# Fitting a minibinder to a CdiI immunity protein

A surface that mixes charged and oily groups poses a chemical problem: a binder must cover the nonpolar patches without stripping water from charges it cannot pair. This site on a CdiI immunity protein domain-containing protein from Weeksellaceae is such a surface, with acidic, basic, aliphatic and aromatic side chains spread over helices and loops.

The target sequence: METSKIDEIKENISNSLNYNNIKNLTGSEYEDFVINFFKELNKYKEQGIKKKDIEAFVNDLYTRELALLDDNDKINEEKFSDLVGEIIGFCPSAFFWEIPLDDYIKKWQNIYFPYYK

The starting design, an 86-residue minibinder: MVKIKDLGKVLEEYAAKRDTDPQYAYRGLKELKKQAEVMLKEVKEGKDEAFVKFASAMIRSSIRIIKIKMIEAAEAAGEDVEPLLQ

Co-folded model of the target and the binder:
Amino acid sequence: METSKIDEIKENISNSLNYNNIKNLTGSEYEDFVINFFKELNKYKEQGIKKKDIEAFVNDLYTRELALLDDNDKINEEKFSDLVGEIIGFCPSAFFWEIPLDDYIKKWQNIYFPYYK
Amino acid sequence: MVKIKDLGKVLEEYAAKRDTDPQYAYRGLKELKKQAEVMLKEVKEGKDEAFVKFASAMIRSSIRIIKIKMIEAAEAAGEDVEPLLQ
Repeated sequence: METSKIDEIKENISNSLNYNNIKNLTGSEYEDFVINFFKELNKYKEQGIKKKDIEAFVNDLYTRELALLDDNDKINEEKFSDLVGEIIGFCPSAFFWEIPLDDYIKKWQNIYFPYYK
Repeated sequence: MVKIKDLGKVLEEYAAKRDTDPQYAYRGLKELKKQAEVMLKEVKEGKDEAFVKFASAMIRSSIRIIKIKMIEAAEAAGEDVEPLLQ
């Protein structure tokens, strides 16, 4: 994998997966965003990007964003933290790297999306 | 005691039983919530501030989801959900 390709992928993830971009998404906007983000990550999986590399990068990204998280804005913090936690596997369950993307999206429809409506 | 690494898996396993055995799902989720609350307290005692903040956010998210699934299981069992809404 060429270094410039990996840097492009990291830039794309950083532009989408950040607290300011996510914090004010409505329930349907959040659902659409999350589904499209996992579709993008699935394209990286098909290109041969390793799950471990995505996890490491997202963990590093989240660490840099910790200062922006507002403890008084729990709902918006949770939108970001739910997505990050699933990617890095902090409280792991099935993730789309190990199962079909459509089956993983059903997990989100059952567990996470109803909370945000 | 469920381990932090298994919290999401156990949550999903109980939640999946809502329609077939709602009382089992409810009781399992209730116990899981208690264990997650203990995990949260223990994590907050840590000295690595970045890890404490991160892990606390993740465990709080799990507790919120467990509570939602408890309400769903209680409704499926025909039980009063009012105490759970607090």

Nothing here is measured in a lab; every structure and outcome is a computational prediction. Each trial edits the best design so far, called the baseline, and is compared with it. Edits always refer to the binder.

## The middle of the site and its acidic flank

Trial 1 makes A50Y in binder helix 3. The starting design has no reliable placement on the target, so the alanine has no contacts to describe. The edit is computed to be neutral and is not kept. With tyrosine, the placement remains uncertain.

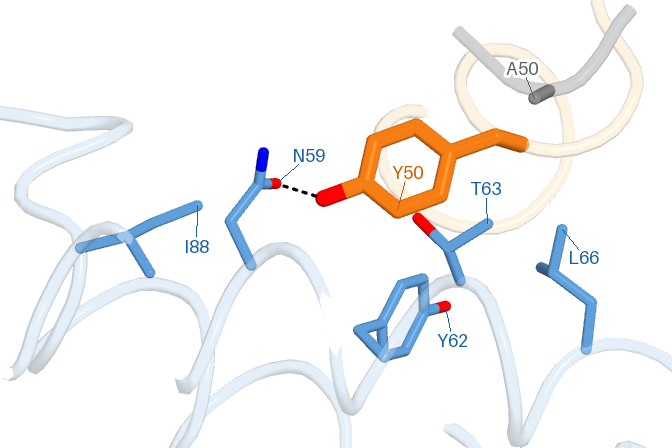
A50Y near target Y62, L66 and I88, with the old side chain in gray, the new one in orange and target residues in blue. Here and below, any dashes link polar atoms that lie close in one sampled model; the text follows the consensus of the predictions, so the two can differ.

Trial 2 makes M58R, further along the same helix, where the methionine likewise has no defined partners. This is computed to be favorable and becomes the baseline. The binder now settles into place: R58 forms salt bridges with target D82 and E86, hydrogen-bonds to target Y112 and the backbone of F90 and C91, and lies against target S81, D82, G85 and F90. Arginine probably fixes the orientation by offering polar interactions that methionine cannot.

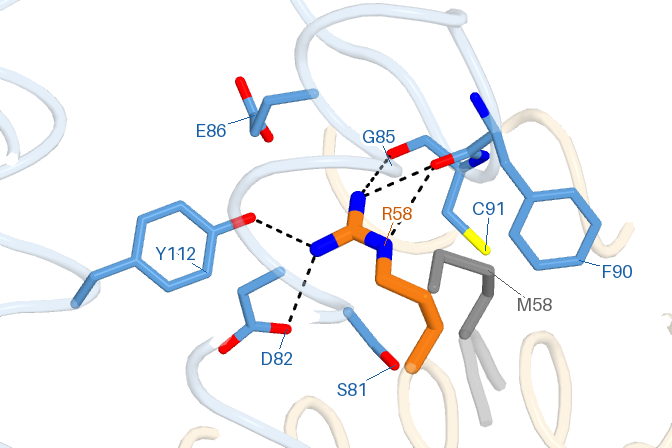
M58R among target D82, E86, F90, C91 and Y112.

In trial 3, R60K replaces an arginine that rests against target K74 and pairs with target E77 and E78. The swap is computed to be unfavorable, and R60 stays. The binder no longer docks reliably despite keeping its charge, suggesting that arginine's broad guanidinium group spans the neighboring carboxylates better than lysine's amine.

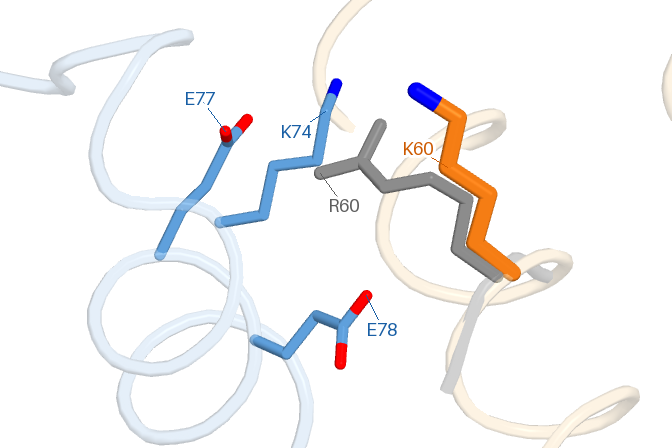
R60K beside target K74, E77 and E78.

Trial 4 combines A57R and K69Q. Binder A57 sits against target E77 and E78, while binder K69 hydrogen-bonds to the side chain and backbone of target N110. Computed to be unfavorable, the pair is dropped. No dependable placement remains. Arginine may crowd a tight space, or glutamine may be a poorer partner for target N110, but the two effects cannot be separated.

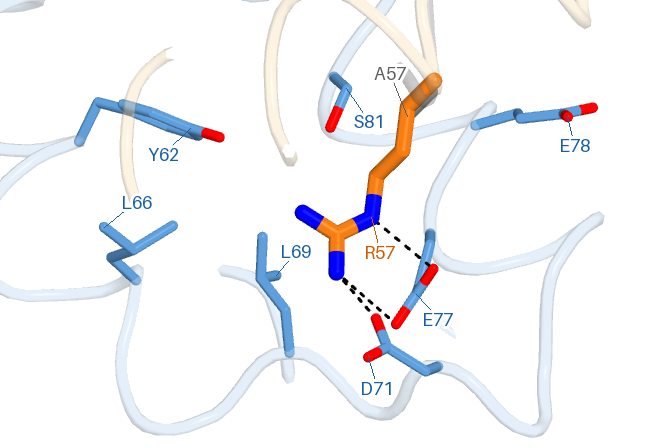
A57R near target L66, E77, E78 and S81.

## Toward the target's C-terminus

Trial 5 makes K9S in helix 1, shortening a lysine that touches target S93. The computed outcome is essentially unchanged, so the baseline keeps K9. Serine touches the same residue, which suggests that this contact needs neither length nor charge.

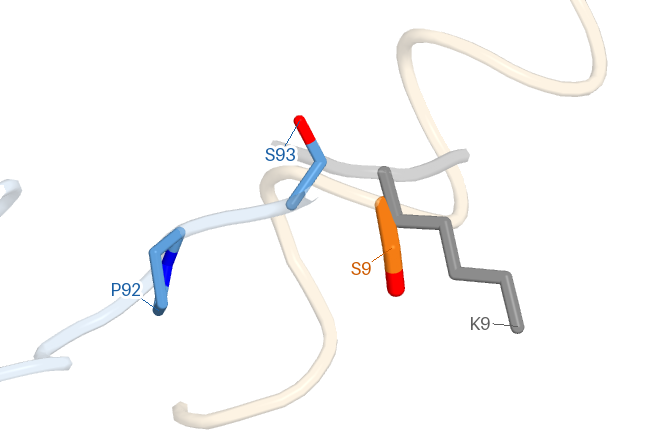
K9S next to target P92 and S93.

Trial 6 makes I65V, trimming an isoleucine nestled against target I111, Y112 and Y115. The edit is computed to make little difference and is not carried forward. Valine reaches only target I111, so this position's contacts with the tyrosines appear dispensable here.

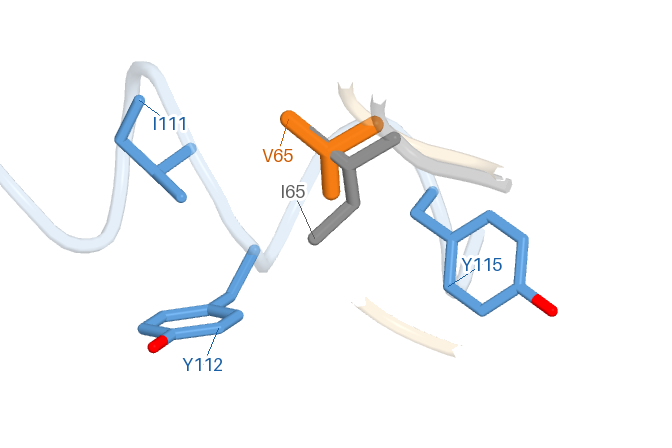
I65V facing target I111, Y112 and Y115.

## The hydrophobic patch and its borders

Trial 7 pairs F54Y with R58A. Binder F54 covers target Y62, S81, V84, G85, I88 and F90, and binder R58 holds the polar network around target D82 and E86. Together the edits are computed to be strongly unfavorable, and neither is kept. The binder loses its defined position. Alanine cannot make arginine's salt bridges, and tyrosine may bury an unpaired hydroxyl; either could be responsible.

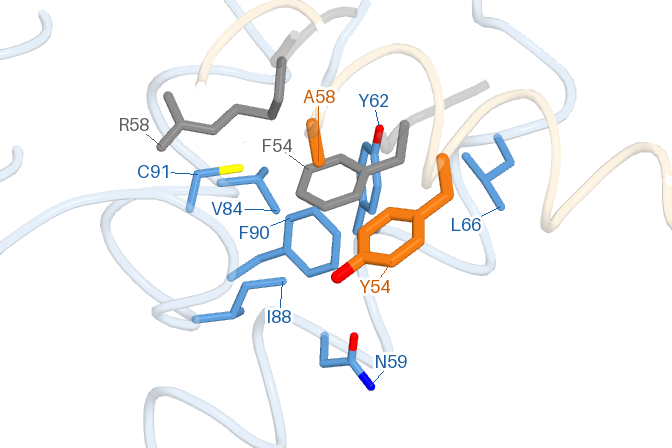
F54Y and R58A with target Y62, V84, I88 and F90.

Trial 8 makes K53R, at a lysine that leans on target L69. It is computed to be favorable, and R53 joins the baseline. Arginine keeps that contact, adds a salt bridge to target E77 and hydrogen-bonds to the backbone of target L69 and D71, although binder A50 loses touch with target L66. The likely advantage is that guanidinium can donate hydrogen bonds in several directions at once.

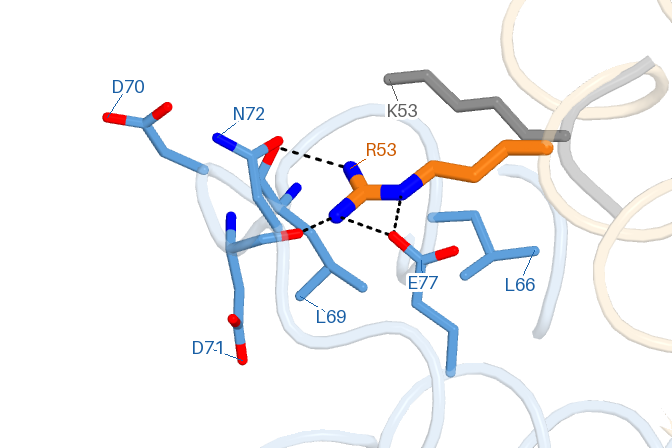
K53R near target L69, D71 and E77.

Trial 9 introduces S61R and R64W. Binder S61 touches target E78 and hydrogen-bonds to target D82; binder R64 pairs with target E78 and both touches and hydrogen-bonds to target Y115. The combination is computed to be strongly unfavorable and is discarded. The placement becomes uncertain, perhaps because the helix cannot accommodate the added bulk, though neither edit is tested alone.

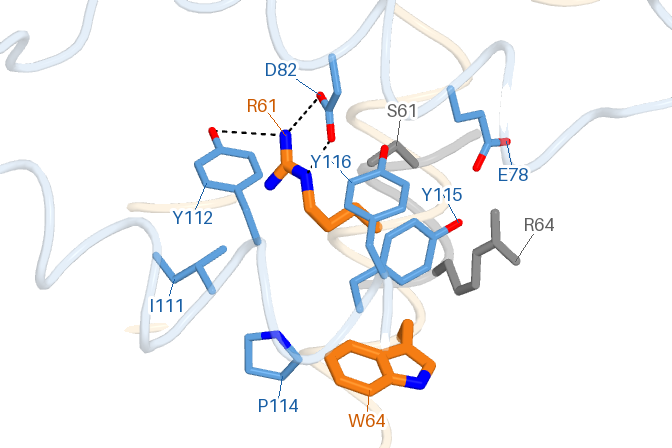
S61R and R64W near target E78, D82 and Y115.

Trial 10 makes G46Y and F54L. Binder G46 lies in a loop with no persistent target contact, while binder F54 covers the hydrophobic patch, now including target L66. This pair is computed to be strongly favorable, and both edits enter the baseline.

Binder Y46 finds no lasting partner on the target either. Binder L54 touches target Y62, S81 and F90, and its backbone hydrogen-bonds to that tyrosine. Elsewhere, binder R53 gains a salt bridge to target D71, and binder R58 a hydrogen bond to the backbone of target D82. Binder L7, K9 and R64 lose interactions with target C91, P92 and E78, respectively. The smaller leucine may let the helix seat better, but a contribution from Y46 cannot be excluded.

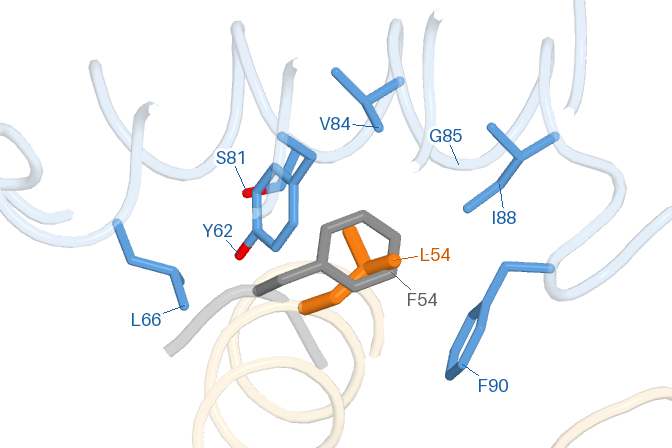
F54L among target Y62, S81, V84, I88 and F90.

In trial 11, A55G removes a methyl group that rests on target F90. The result is computed to be unfavorable, so alanine stays. Glycine hardly reaches the ring, and binder S61 loses target Y115, although binder A50, R53 and L54 gain contacts with target Y62, E77 and V84, respectively. Lost packing and glycine's low helix propensity are both plausible causes.

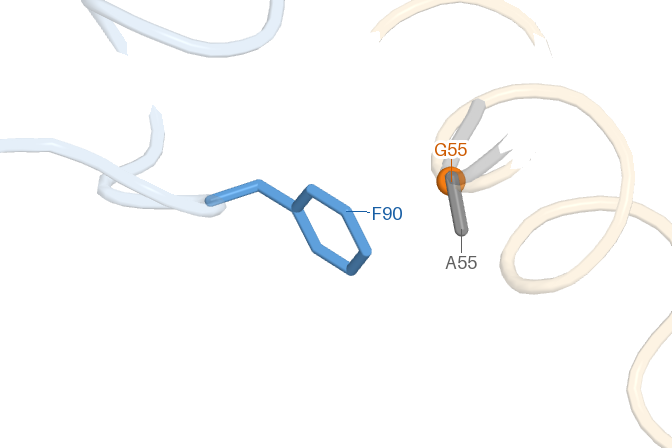
A55G beside target F90.

## Helix 2 and the contact face of helix 3

Trial 12 makes K44T in helix 2, where the lysine has no sustained contact with the target. The edit is computed to be unfavorable and is left behind. Threonine has no such contact either, while binder R64 gains packing with target I75 and a salt bridge to target E78. These contacts do not explain the result.

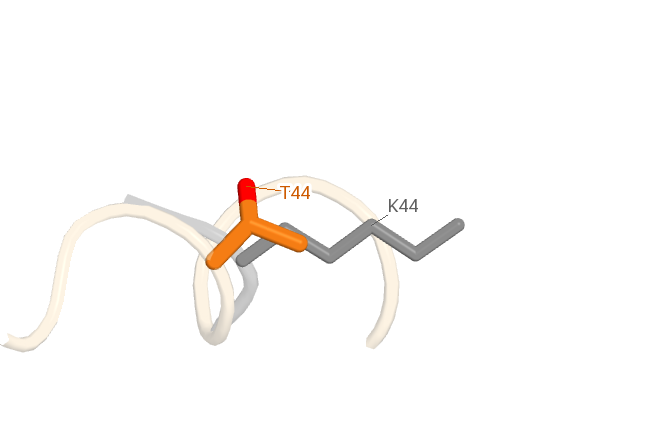
K44T, with no target residue near enough to draw.

Trial 13 combines R58N and R64E. Binder R58 pairs with target D82 and E86, hydrogen-bonds to target Y112 and touches target F90, while binder R64 lies against target Y115. The double edit is computed to be favorable and becomes the baseline.

Binder N58 gives up the salt bridges but hydrogen-bonds to target D82 and the backbone of target S81, still touching F90. Binder E64 stays against target Y115. Binder L54 now reaches target V84 and I88, and binder R53 packs against target E77. A shorter hydrogen-bond donor at position 58 may allow a closer fit, but this trial alone cannot assign the credit.

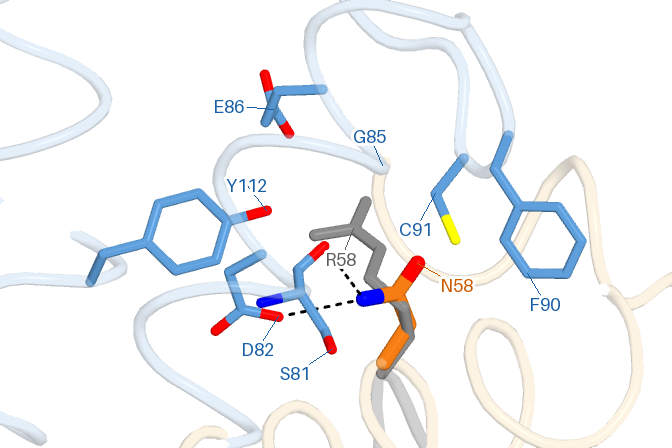
R58N among target S81, D82, E86 and F90.

Trial 14 makes L54M and A57G. The leucine contacts target Y62, S81, V84 and I88, and the alanine touches target E77. Computed to be strongly unfavorable, the edits are rejected. The model no longer settles on a placement. A more flexible side chain at 54 and a more flexible backbone at 57 could each loosen the fit.

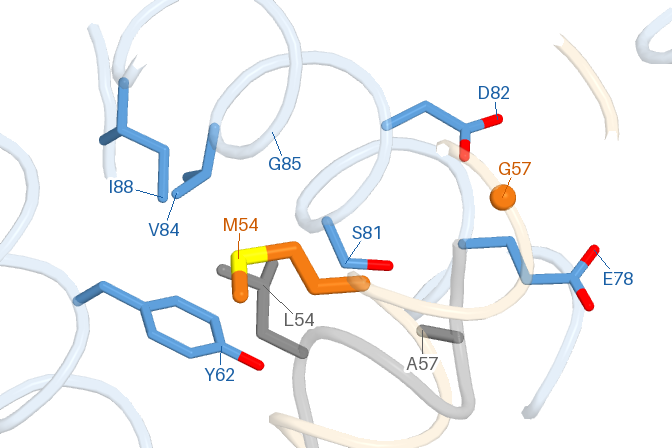
L54M and A57G near target Y62, S81, V84 and I88.

Trial 15 pairs F51W with N58D. Both original residues touch target F90, and the asparagine also hydrogen-bonds to target D82 and the S81 backbone. The outcome is computed to be strongly unfavorable, leaving the baseline intact. The binder docks differently, with W51 against target K106, K107 and N110. Binder D58 hydrogen-bonds to target S93 and pairs with target K107, but sits near the like charge of target E86. Replacing a donor with a carboxylate beside acids may disrupt the earlier arrangement, as may the larger ring.

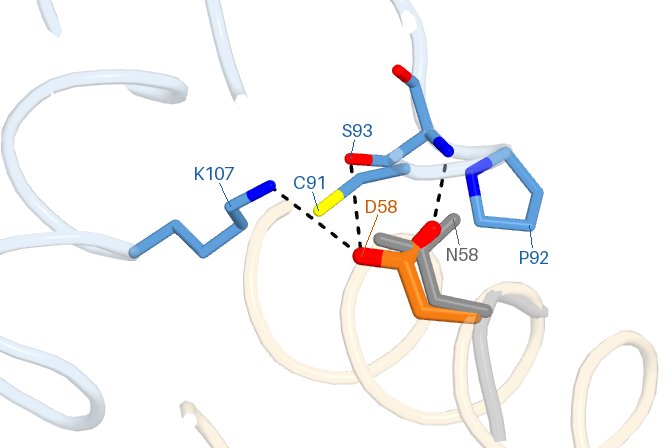
N58D near target C91, P92, S93 and K107, with the old binder overlaid on the new pose.

## The two ends of the contact face

Trial 16 makes E49L and R53K. Binder E49 has no regular partner on the target, whereas binder R53 touches target L66, L69 and E77 and forms salt bridges with target D71 and E77. The pair is computed to be unfavorable and is not kept. Both new residues touch target L66, but lysine retains only the D71 bridge. Binder L54 also loses target V84 and I88, and binder A57 loses target E77. Given trial 8, losing the arginine is the likelier cause, though E49L may contribute.

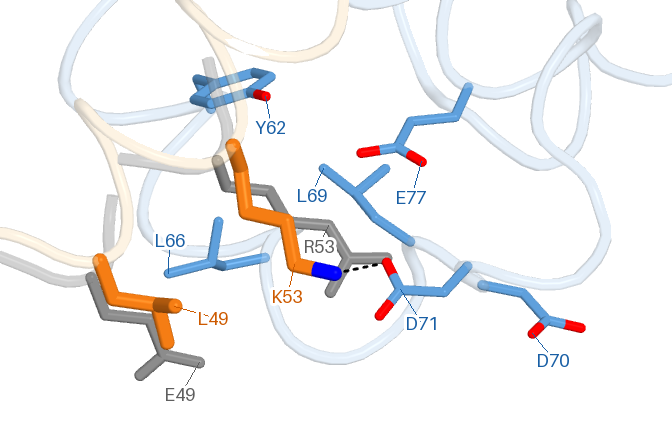
R53K and E49L near target L66, L69, D71 and E77.

Trial 17 makes F51Y, adding a hydroxyl to a ring that rests on target F90. The change is computed to be neutral, and F51 remains. Tyrosine preserves the contact, and binder R53 gains a hydrogen bond to the backbone of target L69. There appears to be room for the hydroxyl, but little use for it.

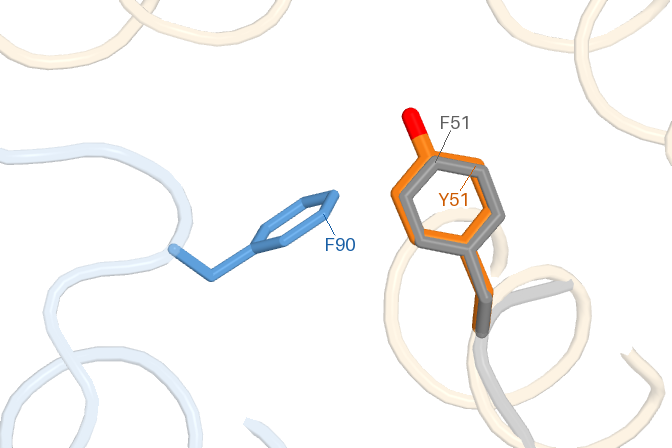
F51Y beside target F90.

Trial 18 makes E64R, at the glutamate lying against target Y115. This reversal is computed to be unfavorable, so E64 stays. Arginine touches target I75 and Y115 and pairs with target E78, but binder N58 loses its hydrogen bond to target D82, and binder S61 loses target Y115. The new salt bridge may draw the helix away from more useful contacts. With N58 present, this isolates a preference for glutamate over arginine at 64.

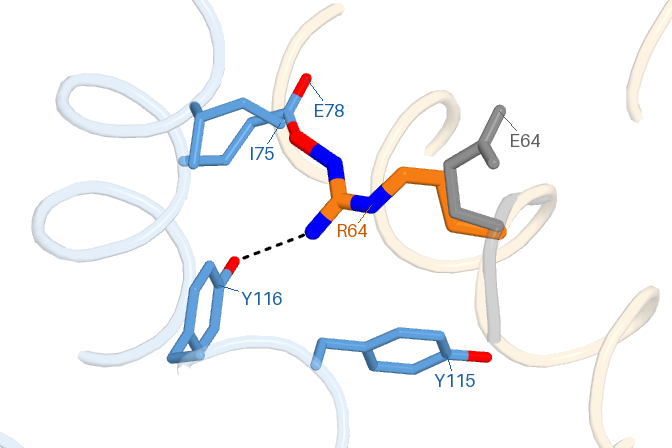
E64R near target I75, E78 and Y115.

## The whole interface

The best design is the baseline from trial 13. It carries G46Y, K53R, F54L, M58N (by way of arginine) and R64E, a set computed to be strongly favorable relative to the start, and its interface is predicted with confidence.

The final sequence: MVKIKDLGKVLEEYAAKRDTDPQYAYRGLKELKKQAEVMLKEVKEYKDEAFVRLASANIRSSIEIIKIKMIEAAEAAGEDVEPLLQ

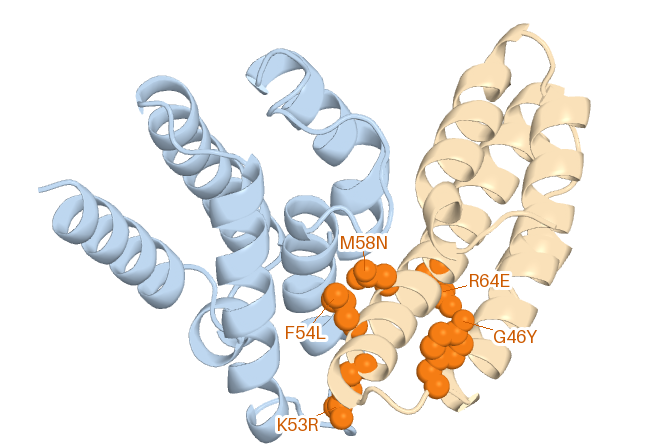
The final complex, with the target in pale blue, the binder in pale orange and side chains that differ from the start as orange spheres.

The predictions favor an interface carried mainly by binder helix 3. Its nonpolar center has leucine at 54 against target Y62, V84 and I88, with phenylalanine or tyrosine at 51 and alanine at 55 against target F90. Around target D71, E77 and E78, arginine is preferred to lysine at binder positions 53 and 60. Position 58 appears to need a hydrogen-bond donor for target D82; arginine serves, and asparagine combined with glutamate at 64 fares better. Binder positions 9 and 65 tolerate smaller side chains.

The predictions argue against glycine at 55, threonine at 44, and arginine at 64 alongside N58. Less certainly, because the evidence comes from paired edits, they favor keeping alanine at 57 and serine at 61, and avoiding aspartate or alanine at 58, tyrosine or methionine at 54, and tryptophan at 51 or 64. Added positive charge seems to help on this acidic surface only where it preserves the fit of the rest of the helix.